# Reshaping a minibinder against a TlpA family reductase

A tryptophan sits on a surface loop of our target, immediately before a pair of closely spaced cysteines. The target is a TlpA family protein disulfide reductase from Chitinophaga, and its partner was a 92-residue minibinder.

Target sequence: MNAFVMIWSFWMAAAVTRVSPAELESRLNRTDSPVVVNLWATWCAPCVEELPYFEKAAKKYPGVKFIYLSLDLDDAYPHQINAFIQKLGLTGEVWWMEESNANKYASIIDAQWKGSLPATLFIHPGKKYRKFVQGAMDEGAVMREVEWLVKNKSY

Starting binder: MSEDEKFEKLKEEMKEKIKELIRDNKDFYKKRGIDADEAAKKFKAIYMFDDNGNLYANVYLIKDGKILGLNLYLKFKLKDGKVELEEFRELR

This is the structural model for those sequences.
Amino acid sequence: MNAFVMIWSFWMAAAVTRVSPAELESRLNRTDSPVVVNLWATWCAPCVEELPYFEKAAKKYPGVKFIYLSLDLDDAYPHQINAFIQKLGLTGEVWWMEESNANKYASIIDAQWKGSLPATLFIHPGKKYRKFVQGAMDEGAVMREVEWLVKNKSY
Amino acid sequence: MSEDEKFEKLKEEMKEKIKELIRDNKDFYKKRGIDADEAAKKFKAIYMFDDNGNLYANVYLIKDGKILGLNLYLKFKLKDGKVELEEFRELR
């Protein structure tokens, strides 16, 4: 087996990370950097259509951690999710929520969220900043929210 | 029965009720360019089950990886061990 095959297999296997609700909460609480958490699924066309806008923002604001949290059921994990990562060229972290009952993690995202997709959470841990946006966002909206996240002090 | 096994059973019961709902309204979907049998087979949903016996689904009708522009918000109630439809709304 040549080195290219082993390198390719390793990257495909490590692309999506499985998370529980407790791990989601712990990882979000431990980060020092501003964070964008985008809720998506491989079957959600408006979710997929907005992802390039978040990637563009990730390139412009490298100090911001971008997390693409897949809410796909387990039949998409890991292979279909990884296929979308490759197709879309995602450079942010892709996590898969292993809990299929959204009631068990909704409060970690936003107490008013009722399972709609897409949705995006903007957090700055050190500034007590938290904003949750439901619905698809165009490129201008994504850039404005990330710029606000980076430039503003806690509210 | 574990909480995970109970959840999966209720989710399967909801899926069957959703399929019935779609198939029982074929003319409604046909007028909107949706094959009800295919929609019933291929829909996707986000499920939320609370501690009060309320069961919710945001249902997305999918064909060839594309949302067909008709979303359903459904509420069921668990009554006497049965999953009963309580609320149905079309969303856009």

The structures were all computed, and each verdict on binding came from a predicted interface score, not a measurement.

That tryptophan is W43, and at the outset the binder's K44, I46 and Y60 leaned on it. The binder's first two strands also reached the target's N101 to N103 and K114 to L117. Each mutant carried swaps in the binder and was compared with the baseline, the best design up to then.

## F to V at position 49, I to L at position 62

Predicted affinity increased, and this mutant became the baseline. On the first strand, V49 kept the phenylalanine's backbone hydrogen bonds to the target's N101 and N103, which need no aromatic ring. Loop residue 62 only grazed the target's W43, before and after. The contacts left the gain unexplained.

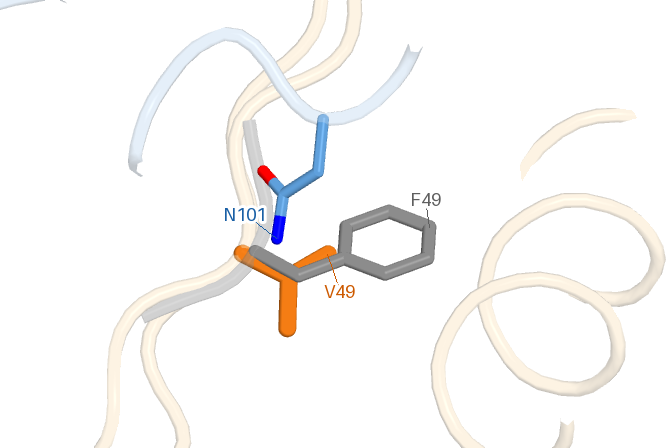
F to V at position 49 near the target's N101, with the old side chain gray, the new one orange and target residues blue. Dashes in these pictures mark polar contacts in a single prediction; a bond that most other predictions lack is treated as absent in the text.

## F to Y at position 7, K to T at position 42, A to G at position 45

This trio was predicted to bind better and was carried forward. On the first helix, Y7 kept the target's N101 but let go of S100. Position 42 made no lasting contact, while G45, on the first strand, now brushed the target's W43. The binder's M48 gained the target's A106, and its Y60 gained C44 and P46, although two backbone hydrogen bonds disappeared. Closer packing may have helped, but no single swap could be credited.

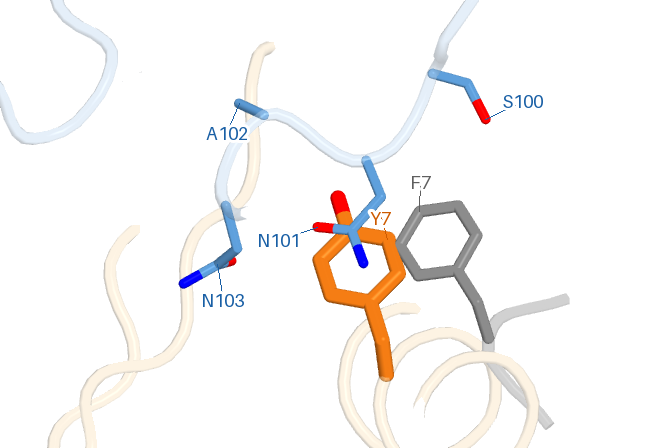
F to Y at position 7, with the target's S100 to N103.

## G to E at position 45, N to D at position 58, L to I at position 68

Predicted binding was far weaker, and no reliable pose emerged. In the baseline, N58 on the second strand hydrogen-bonded to the target's K114 backbone, and loop residue L68 rested on the target's A45. Aspartate lacks asparagine's donor group, and glutamate added bulk and charge near the target's W43. Either could have contributed.

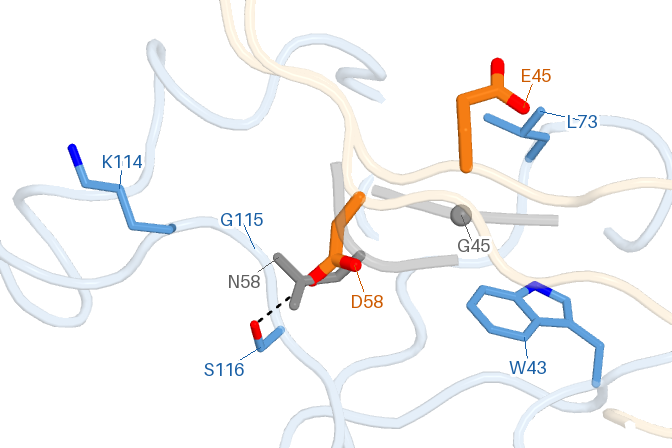
N to D at position 58 and G to E at position 45, with the target's W43, L73 and K114 to S116.

## Y to N at position 7, I to L at position 67

Predicted affinity fell steeply, and the binder shifted. The small, polar N7 scarcely reached the target's N101, where tyrosine had packed. In its loop, L67 traded the target's W43 for P46 while keeping C44 and A45. New hydrogen bonds elsewhere apparently could not make up for the disturbed packing.

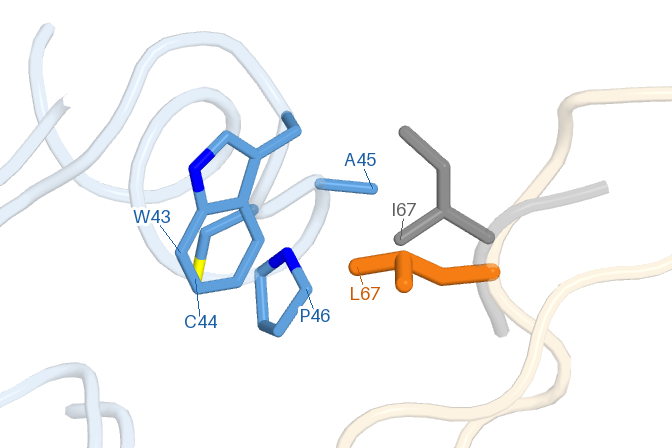
I to L at position 67 beside the target's W43 to P46, with the old binder overlaid on the new pose.

## N to V at position 58

By the score, this single swap was far inferior. Valine still lay against the target's G115 and S116, but it could not hydrogen-bond to the K114 backbone. The likely lesson was that an exposed backbone needs a polar partner, and mere contact was not enough.

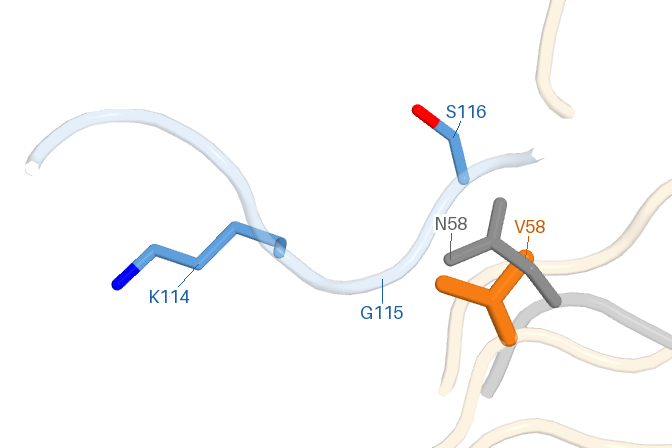
N to V at position 58, with the target's K114, G115 and S116.

## I to V at position 46, Y to F at position 56

Predicted affinity held level, so the baseline stayed. The shorter V46 lost the target's W43 and L71 but kept G115 and L117. On the second strand, F56 lay against the target's K114 as tyrosine had, suggesting that the hydroxyl was dispensable.

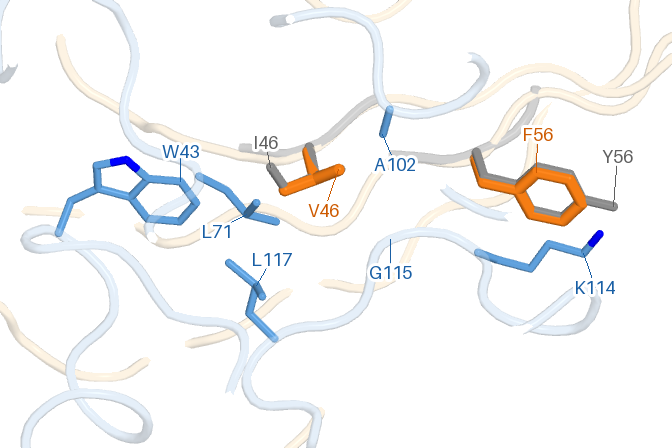
I to V at position 46 and Y to F at position 56, among target residues including W43, L71, K114 and L117.

## D to W at position 4, K to I at position 44, V to A at position 49

The mutant was predicted to bind much worse. Helix residue D4 had formed a salt bridge with the target's K104, and tryptophan found no lasting partner. I44 still touched the target's W43, while A49 made its backbone bond to the target's N101 instead of N103. The lost charge pair was one plausible cause among three swaps.

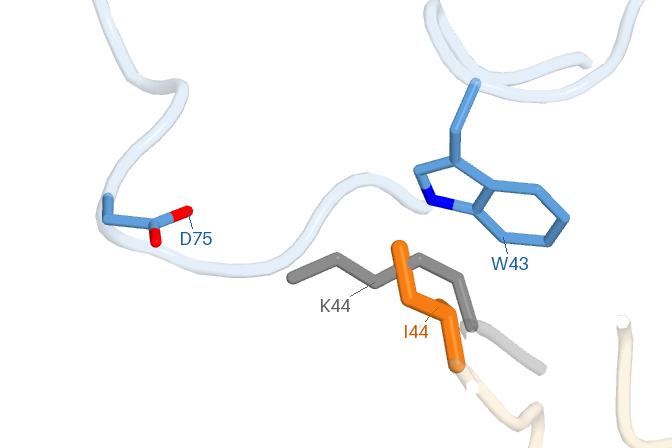
K to I at position 44, with the target's W43 and D75.

## N to Y at position 71, R to S at position 92

Predicted binding was essentially unchanged. On the third strand, Y71 just reached the target's S116 and L117, where asparagine had made no stable contact. The terminal residue stayed clear of the target in both forms.

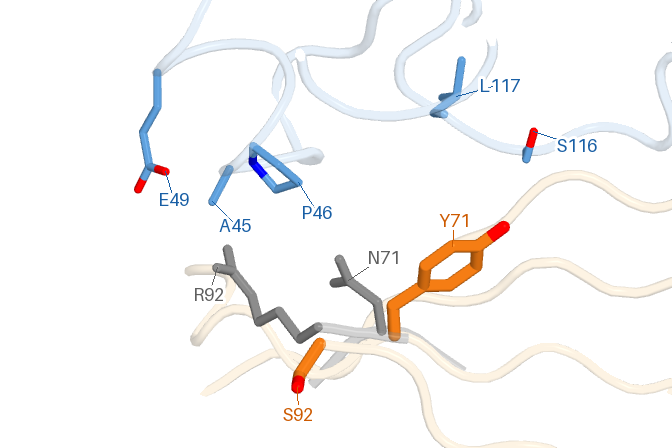
N to Y at position 71 and R to S at position 92, with target residues including P46, S116 and L117.

## Y to F at position 7, M to F at position 48

This pair scored on a par with the baseline. F7 regained the target's S100. On the first strand, F48 kept methionine's contacts with the target's A102, N103, W113 and K114, exchanging A106 for G115. That patch seemed to accept either large hydrophobic side chain.

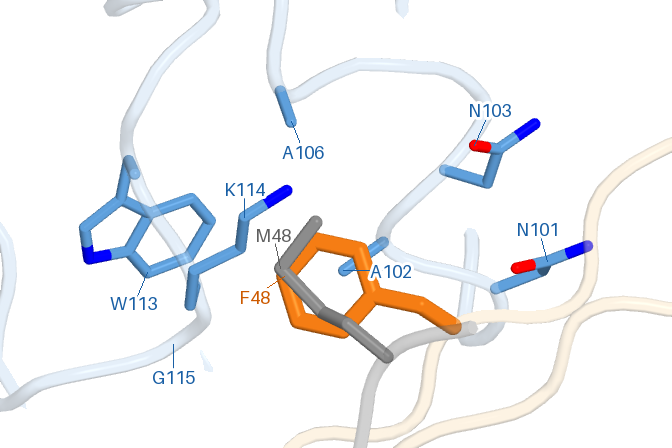
M to F at position 48, among target residues including A102, N103, A106, W113 and K114.

## I to A at position 67, N to V at position 71

Predicted affinity hardly moved. A67 touched only the target's A45, giving up W43 and C44, and V71 found no steady partner. Bulk at position 67 therefore appeared optional.

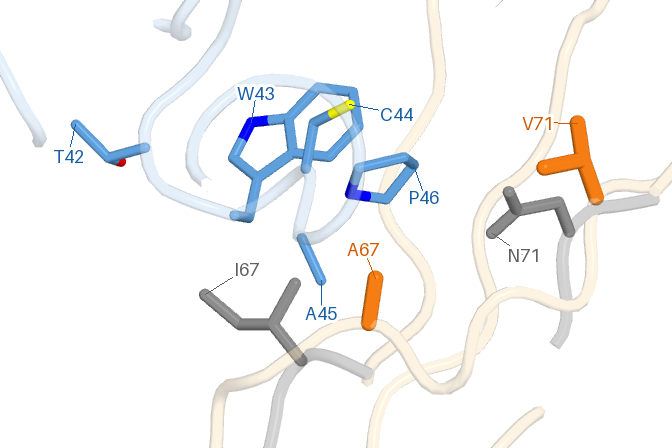
I to A at position 67 and N to V at position 71, with the target's T42 to P46.

## Y to E at position 60

Predicted binding stayed about the same. On the second strand, tyrosine had covered the target's W43, C44, P46 and L117 and bonded to the L117 backbone. Glutamate kept W43 and bonded to the target's A45 backbone instead, while the binder's K44 gained a salt bridge with the target's D75. These polar links may have offset the lost packing.

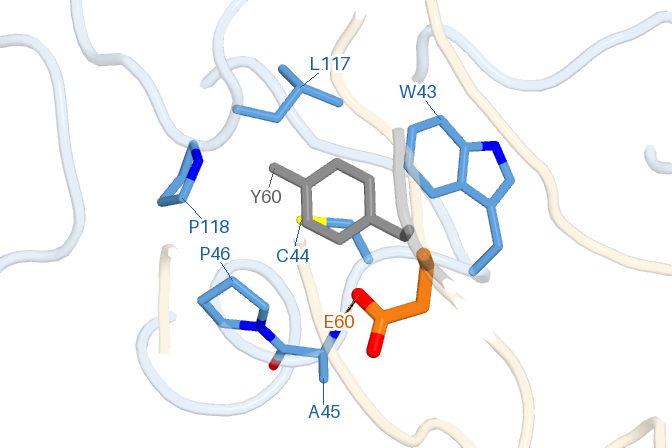
Y to E at position 60, with the target's W43 to P46, L117 and P118.

## G to M at position 45, I to L at position 67

Predicted affinity decreased. M45 made no lasting target contact despite its length, and L67 left the target's W43, C44 and A45 for P46 alone. Both mutants carrying L67 lost its contact with W43, but so had A67 without penalty, so that loss alone was a poor explanation.

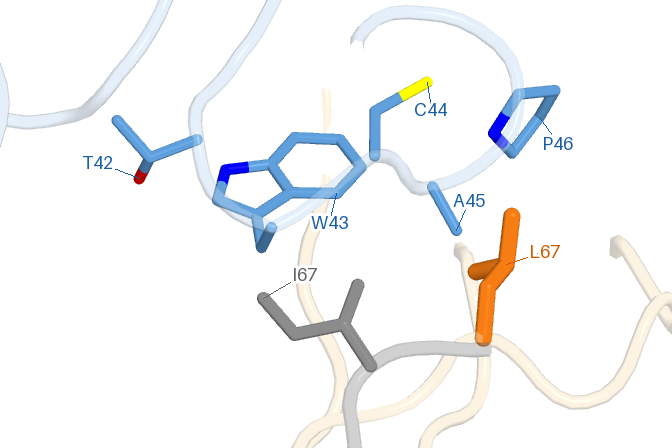
I to L at position 67, with the target's T42 to P46.

## Y to Q at position 60

Predicted affinity was comparable to the baseline's. Like glutamate, glutamine touched the target's W43 and bonded to its A45 backbone, and the binder's K44 again paired with the target's D75. Charge at position 60 evidently mattered little.

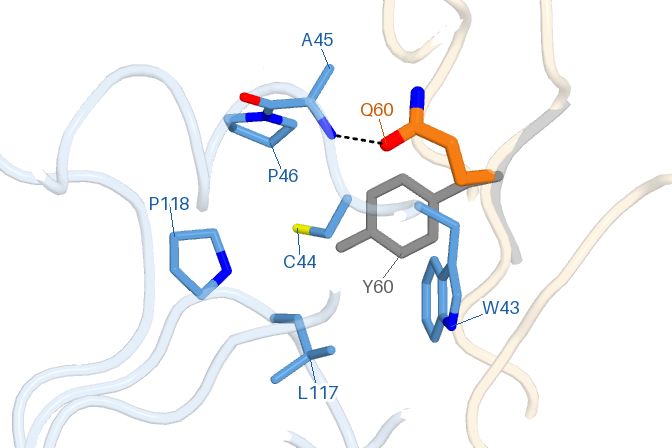
Y to Q at position 60, with the target's W43 to P46, L117 and P118.

## Y to Q at position 56, R to K at position 92

The mutant was neither superior nor inferior by the score. Q56 only skimmed the target's K114, and K92 remained outside the interface. Even the ring at position 56 seemed expendable.

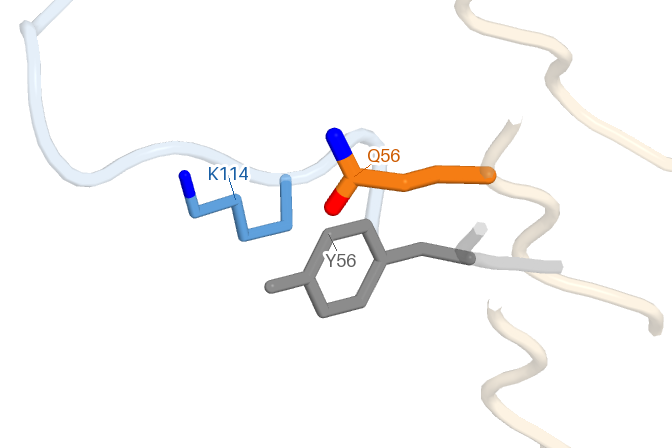
Y to Q at position 56, with the target's K114.

## D to Y at position 4, N to H at position 58

Predicted affinity was much lower, and the pose moved. Y4 lost the salt bridge to the target's K104, although the binder's E3 took it over. H58 touched the target's G115 and S116 but missed the K114 backbone bond. Histidine can donate hydrogen bonds, so asparagine's geometry probably mattered too, though the swaps were not separated.

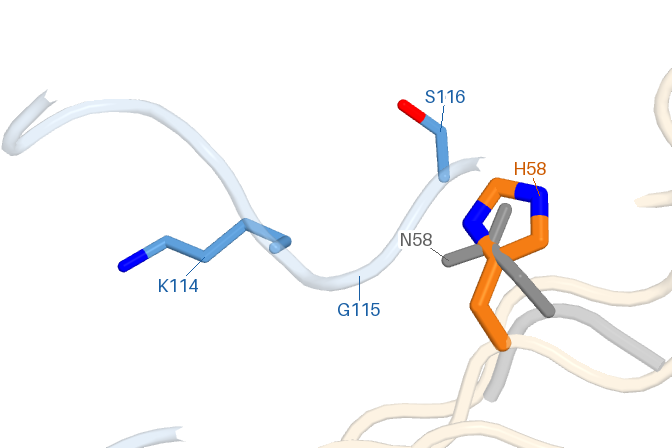
N to H at position 58, with the target's K114, G115 and S116.

## I to P at position 67

Predicted binding was stronger, and this mutant became the baseline. Proline kept the target's W43 and A45 while releasing C44, and the binder's N71 replaced its Y60 against the target's P46. Proline restricts the backbone, so it may have held the loop in a favorable shape.

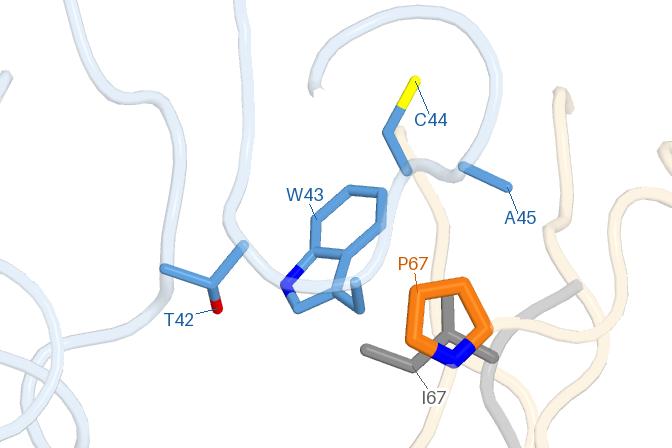
I to P at position 67, with the target's T42 to A45.

## What this target wants

That mutant was the best overall, predicted to bind far better than the start, with a confidently modelled interface. It carried Y7, T42, G45, V49, L62 and P67.

Final binder: MSEDEKYEKLKEEMKEKIKELIRDNKDFYKKRGIDADEAAKTFKGIYMVDDNGNLYANVYLLKDGKPLGLNLYLKFKLKDGKVELEEFRELR

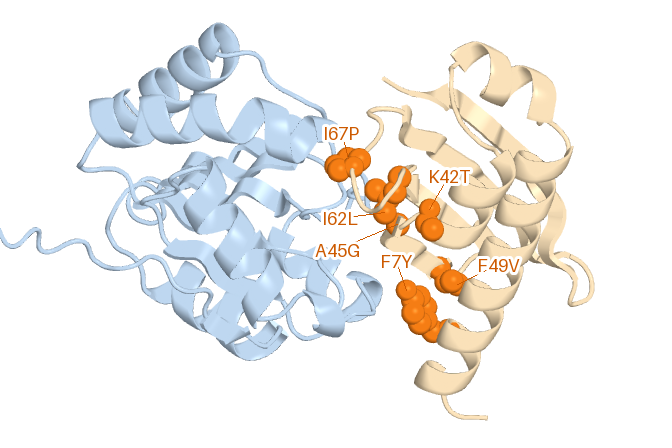
The final complex, with the target pale blue, the binder pale orange and side chains that differ from the start as orange spheres.

The predictions most clearly favored asparagine at binder position 58, bonded to the target's K114 backbone. They also favored proline at 67 against the target's W43 and A45, a hydrophobic residue at 46 over G115 and L117, and a large one at 48 beside A102 and W113. Binder position 49 bonded through its backbone, and valine sufficed. Position 60 accepted tyrosine, glutamate or glutamine, each touching the target's W43 and bonding to target backbone, while 56, 71 and 92 were permissive.

Mutants with several swaps gave weaker support for an aromatic residue at binder position 7, aspartate at 4 facing the target's K104, and lysine at 44 against W43. They also cautioned against long side chains at 45 and leucine at 67. Above all, the predictions argued against replacing the binder's N58.